Engineer: How does a small helical binder grip a site where alanines and leucines lie right beside acidic side chains? The target is the flagellar biosynthesis repressor FlbT from Alphaproteobacteria.

Target sequence: MPLKLSLKPGETFVVNGAVVRNGDRRGVLLLENRARVLREKDILRPNEATTQAGRTYFAIMQMYLLGEVDGPAYAQTAEALAGLLAACDCDEDRDAVLEISADVASSSLYRALSRCRKLMMADARGAE

Starting minibinder: VEELLRELKQALREGRVPYMSREFARRAAEDYREGGREALALFRVYAWVAEILRQYAEIKRAQQ

Modelled complex:
Amino acid sequence: MPLKLSLKPGETFVVNGAVVRNGDRRGVLLLENRARVLREKDILRPNEATTQAGRTYFAIMQMYLLGEVDGPAYAQTAEALAGLLAACDCDEDRDAVLEISADVASSSLYRALSRCRKLMMADARGAE
Amino acid sequence: VEELLRELKQALREGRVPYMSREFARRAAEDYREGGREALALFRVYAWVAEILRQYAEIKRAQQ
Repeated sequence: MPLKLSLKPGETFVVNGAVVRNGDRRGVLLLENRARVLREKDILRPNEATTQAGRTYFAIMQMYLLGEVDGPAYAQTAEALAGLLAACDCDEDRDAVLEISADVASSSLYRALSRCRKLMMADARGAE
Repeated sequence: VEELLRELKQALREGRVPYMSREFARRAAEDYREGGREALALFRVYAWVAEILRQYAEIKRAQQ
């Protein structure tokens, strides 16, 4: 089943590492095969990765965008996940970090990003 | 994967370092011998999460 992308005028997104910007009209793309897609709202810039959860999200995002990653990329992501785990205040968040970790190992990187985003948003609400 | 993850979460709560049991290793070898890719995937998840937990323990120890 192809993936349908409804695009706003001027919307930027990434497909398999290529940055794509839609024209000045609303459009629809059908991706006939599996591809690594991030919508503009899902892209985290390096200067926005200011918390441990944000840095972890950024590491996983880089793995997802690159597609094929090497041992150093996995090692860097493991380090970020360990730091995030240590920063957690409750068992529910620690469980979530382990779920993210398993998703990374299973190549379920988009799901890992979704879970990590929840921690990143909760972190922002709890910051004093 | 879910059963393995549940055991790893329990180990974390109990402050244990996860340990690959001889039974898990035996089952993975049996699945692999029968051409299954699931056993290799489970081993990768275990090894990856176990390394994360090892680094976590080092961080917590350094904080004390």

Analyst: It has to cover the nonpolar surface while accommodating the nearby charges, here using its helices 1 and 3. All the structures and binding effects I describe are computed predictions, not laboratory measurements. Each trial is compared with the reference, the best design up to that point.

Engineer: What comes of Y19E in binder helix 2 with W48Y in helix 3?

Analyst: The modelled interaction gets stronger, and this becomes the reference. Y48 keeps most of tryptophan's packing and trades a backbone hydrogen bond at target S101 for bonds at Y74 and A78. Binder R44 also gains hydrogen bonds to the backbone of target V69 and A105. Position 19 makes no lasting contact either way, so tyrosine is the likelier cause, though it is not isolated.

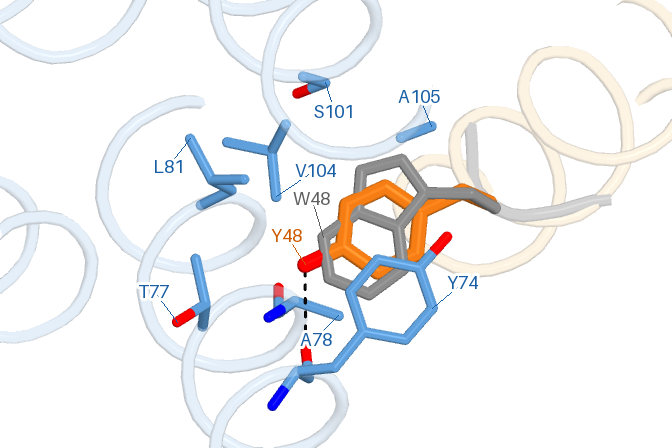
W48Y, with the old side chain gray, the new one orange and target residues, including Y74, A78 and S101, blue. These views use one predicted model apiece and draw its polar contacts as dashes; some don't hold up in repeat predictions, and the text doesn't count them.

Engineer: And R13Y, in helix 1?

Analyst: A large predicted loss. Arginine forms a salt bridge with target D95, which tyrosine cannot replace. The variant has no reliable placement, so I cannot tell whether the lost charge or the added ring matters more.

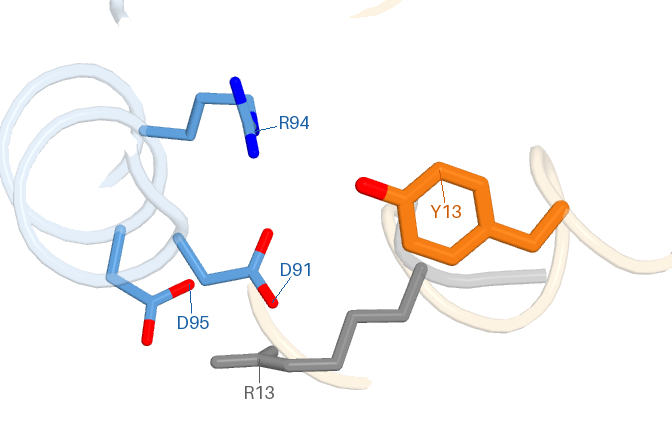
R13Y overlaid on the reference pose, near target D91, R94 and D95.

Engineer: What about K9R in helix 1 with R44K in helix 3?

Analyst: The pair underperforms in silico. Binder K9 lies against target D95, L98 and E99 and pairs with E99, whereas R9 engages only D95. K44 loses arginine's backbone hydrogen bonds and merely grazes the target. Preserving charge does not necessarily preserve contacts.

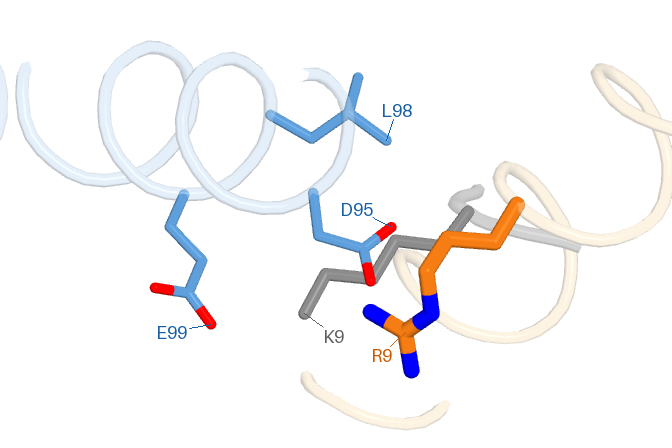
K9R beside target D95, L98 and E99.

Engineer: How does R13E fare?

Analyst: It is strongly disfavored by the calculation, which finds no convincing complex. An acid replaces the partner of target D95, so repulsion is a plausible reason.

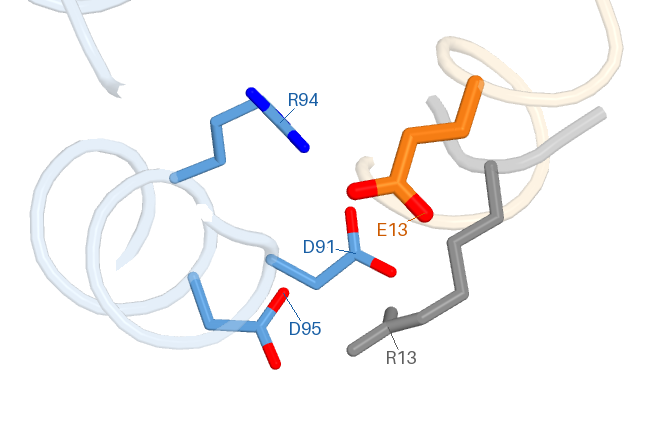
R13E superimposed on the reference pose, with target D91, R94 and D95.

Engineer: Take L12H in helix 1 together with R44W.

Analyst: The modelled interaction gets much weaker, and the binding geometry is uncertain. Binder L12 normally rests against target L85, R94 and L98, where histidine may be too polar. Tryptophan probably cannot reproduce R44's hydrogen bonds. Either substitution could be responsible.

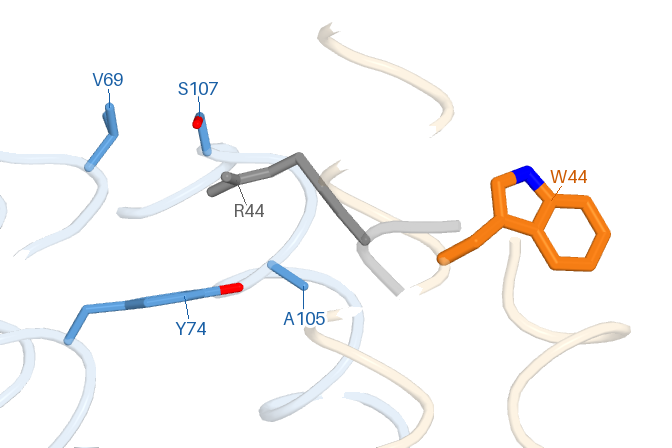
R44W laid onto the reference pose, near target V69, Y74 and A105.

Engineer: What does L8Y do in helix 1?

Analyst: It is predicted to be severely damaging. Binder L8 only brushes target L98, and the variant cannot be placed confidently, so the contacts do not explain it. The larger ring might disturb the binder's own packing.

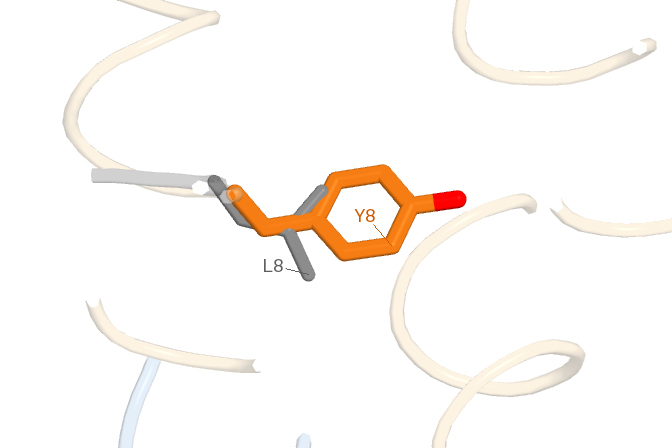
L8Y on the reference pose, with no target residue close enough to draw.

Engineer: Suppose L5A, also in helix 1, accompanies L12H.

Analyst: That gives a large predicted loss, with no dependable pose. Binder L5 covers target L98, E99 and A102, and L12 shares L98. Shortening one leucine and making the other polar probably strips helix 1 of much of its hydrophobic grip.

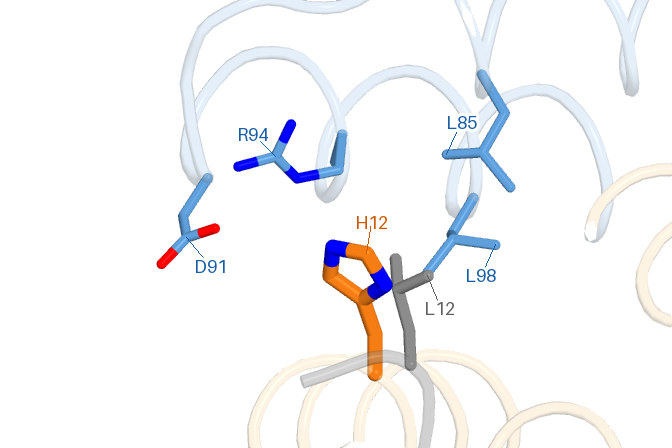
L12H with target L85, D91, R94 and L98.

Engineer: And V45L with Q55F, both in helix 3?

Analyst: They underperform badly in silico, leaving the docking unresolved. In the reference, V45 meets target A102 and Q55 meets target E79. Leucine may crowd the alanine, or phenylalanine may suit the acid poorly; the effects are not separated.

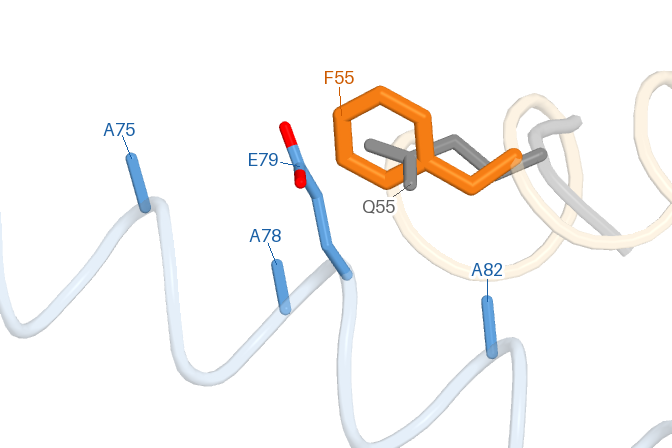
Q55F among target A75, A78, E79 and A82.

Engineer: What happens with L5Y and R13M?

Analyst: The calculation strongly disfavors them and settles on no trustworthy arrangement. Methionine cannot form the salt bridge to target D95, while tyrosine adds bulk where leucine fits against target L98 and A102. Both may contribute.

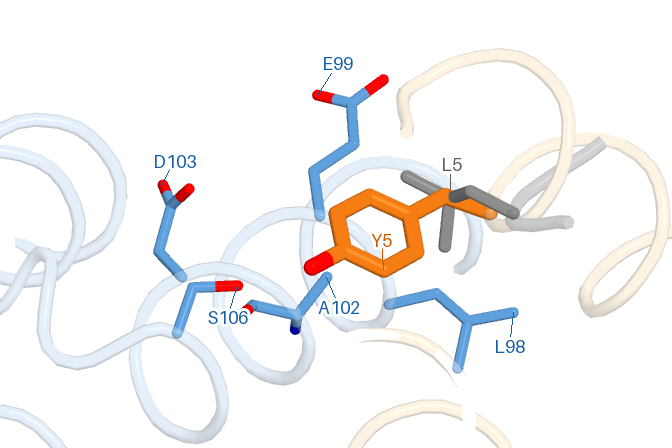
L5Y overlaid on the reference pose, near target L98, E99 and A102.

Engineer: How about R13Y combined with R44H?

Analyst: The modelled interaction becomes far weaker, without a credible pose. Histidine is probably too short for R44's bonds to target V69 and A105, but R13Y alone already causes a large predicted loss, so this says little about position 44.

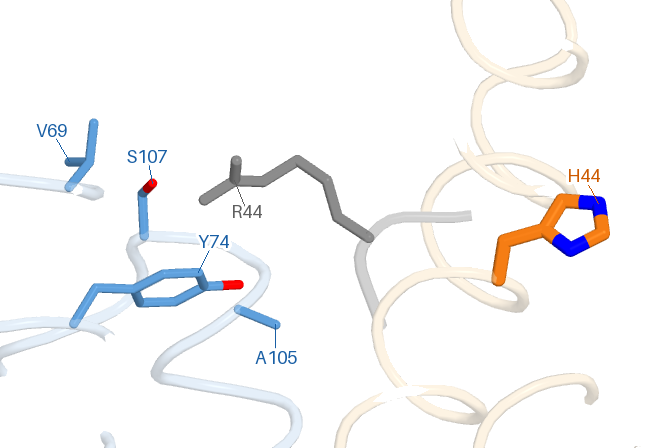
R44H placed on the reference pose, with target V69, Y74 and A105.

Engineer: What about L12Y alone?

Analyst: It is predicted to be damaging. Tyrosine keeps target R94 and L98 but loses L85, and binder K9 stops packing against target E99. I infer that leucine's shape fits this spot better than a long ring does.

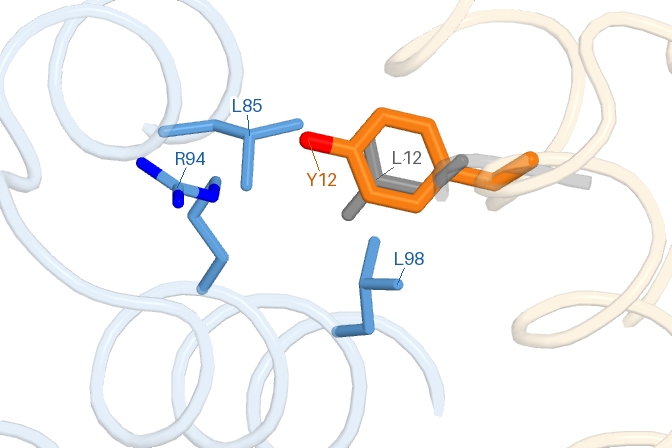
L12Y beside target L85, R94 and L98.

Engineer: And Y56W, in helix 3?

Analyst: The predicted loss is large. Binder Y56 sits against target L85 and A86. The bulkier indole may not fit there, although the variant's placement is too uncertain to show that.

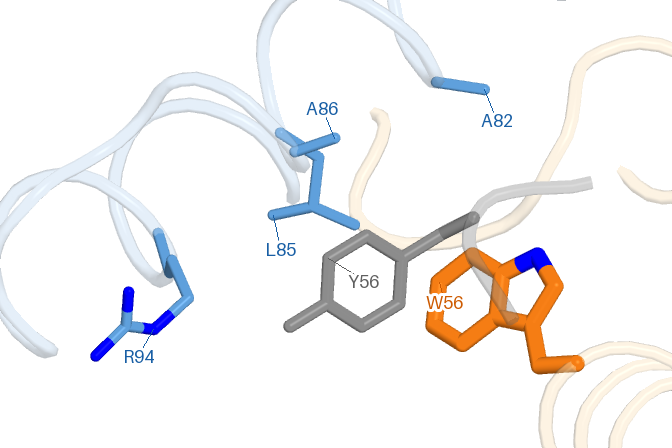
Y56W superimposed on the reference pose, near target A82, L85 and A86.

Engineer: What follows from D31F in helix 2 and F43H in helix 3?

Analyst: The pair outperforms the reference in silico, and both are carried forward. Neither position holds a steady target contact before or after. Elsewhere, binder R13 gains packing with target D91, and V45 with A105 and S106, while L12 loses target L85 and R44 loses its backbone bonds. The benefit looks indirect, and these mixed shifts do not clearly explain it.

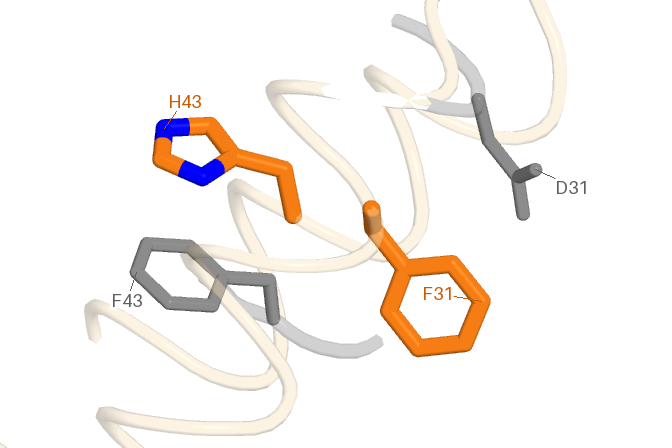
D31F and F43H, with the old binder laid onto the new pose and no target residue near enough to draw.

Engineer: How do Y48F and K60H, both in helix 3, compare with that?

Analyst: The modelled interaction gets weaker. F48 adds packing with target T77 and L81 but lacks the hydroxyl for bonding to the backbone of Y74 and A78. H60 gives up lysine's contact with target A86.

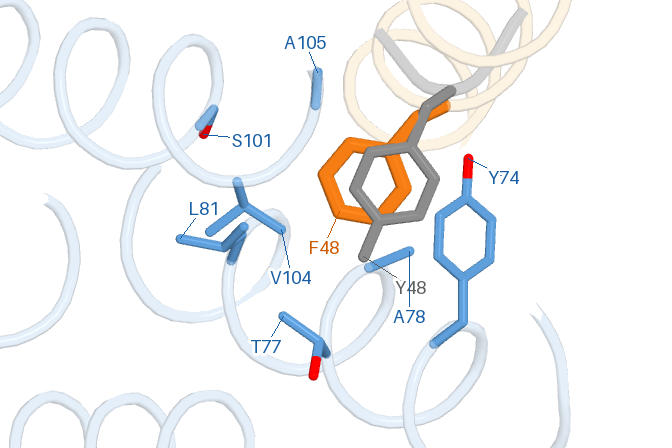
Y48F among target Y74, T77, A78 and L81.

Engineer: And Y48F with A39S, in the same helix?

Analyst: This is predicted to be tolerated, and the reference stays. Position 39 has no steady target contact, and F48 makes the same trade of hydrogen bonds for packing. The hydroxyl therefore seems dispensable, which points toward K60H in the previous trial without proving it.

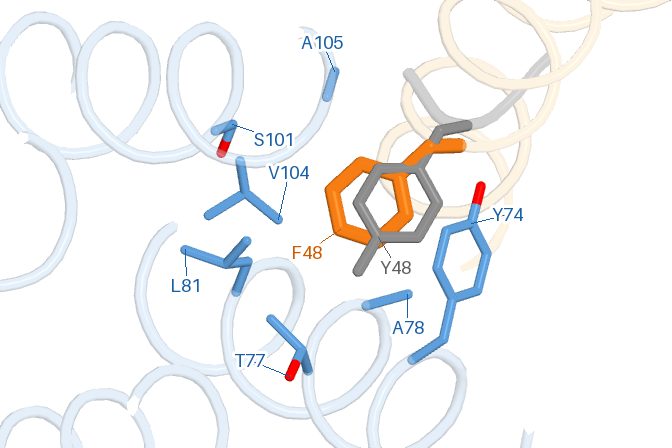
Y48F with target Y74, A78, V104 and A105.

Engineer: What does L5Y do alongside Y56F?

Analyst: Together they are disfavored by the calculation. Y5 gains a hydrogen bond to target D103 but loses L98, while F56 retains target L85 and A86. Binder K60 also gains a bond to the backbone of A86. The new polar contacts may not repay the lost leucine packing, though neither substitution is isolated.

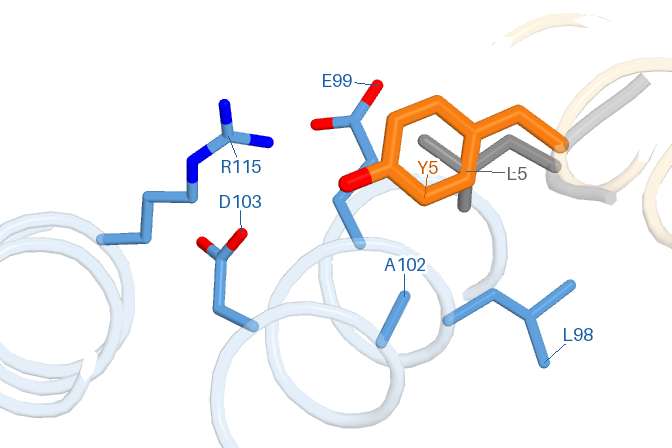
L5Y near target L98, E99, A102 and D103.

Engineer: Consider R13S with Y48I.

Analyst: The modelled interaction is about unchanged, so the reference stands. Serine loses the salt bridges to target D91 and D95. Isoleucine keeps target Y74, A78 and A105 without hydrogen bonds. New packing, of binder V1 and L4 against target A102 and of L12 against L85, may compensate. Arginine at 13 is thus not essential in every setting.

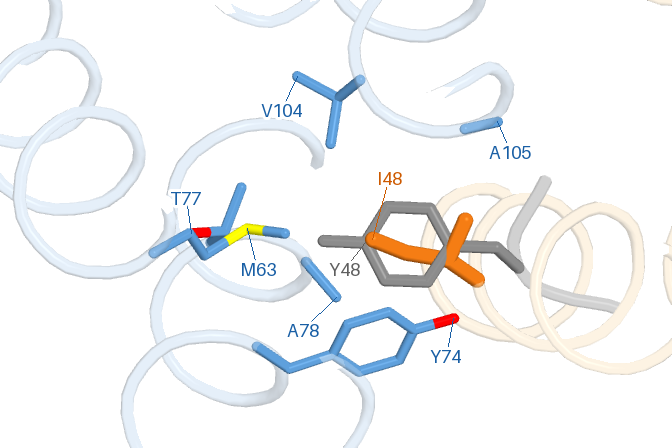
Y48I beside target Y74, A78, V104 and A105.

Engineer: And V1T, at the binder's N-terminus?

Analyst: It is predicted to be advantageous and is kept. Valine only skims target A102, and threonine makes no persistent contact, so the interface does not explain the gain. Threonine may better suit an exposed position at the start of a helix.

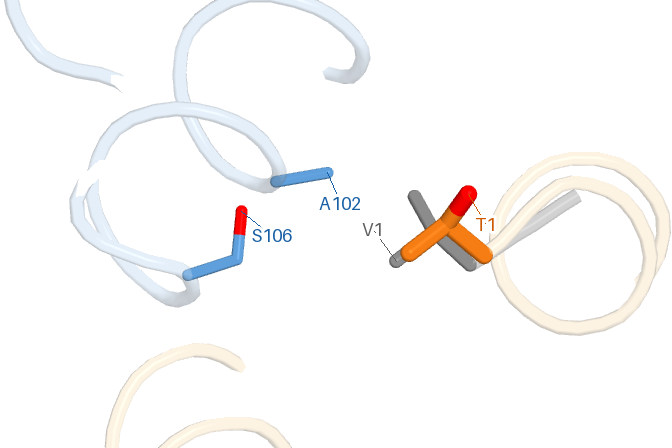
V1T with target A102 and S106.

Engineer: Which design ranks highest overall?

Analyst: The one carrying V1T, Y19E, D31F, F43H and W48Y. It far outperforms the start in silico, with a confidently predicted interface.

Its sequence: TEELLRELKQALREGRVPEMSREFARRAAEFYREGGREALALHRVYAYVAEILRQYAEIKRAQQ

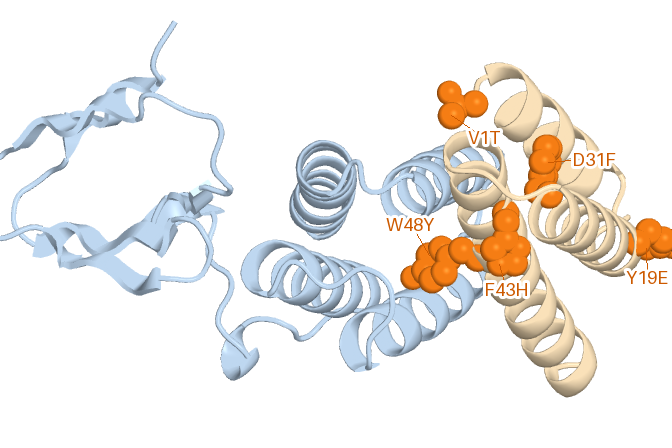
The whole final complex, with the target pale blue, the binder pale orange and side chains that differ from the start as orange spheres.

Engineer: So what does this target want from a binder?

Analyst: On binder helix 1, the predictions favor leucines at 5, 8 and 12 around target L98, bordered by positive charges: K9 for target E99, and R13 for D91 and D95. Serine at 13 is tolerated alongside Y48I.

On helix 3, they favor a hydrophobic side chain at 48 against target Y74, A78 and A105. Tyrosine is retained there, with phenylalanine and isoleucine comparable in certain combinations. Binder V45 meets target A105 and S106, while I52, Y56, I59 and K60 cover the nonpolar face running from target A78 to A86.

The calculations argue against tyrosine at binder 8, 12 or 13, glutamate at 13 and tryptophan at 56. Histidine at 12 and replacements at 5, 9, 44, 45, 55 and 60 are suspect, but only from paired substitutions. Overall, the predictions favor closely fitted nonpolar side chains without extra bulk, edged by basic residues facing the target's acids.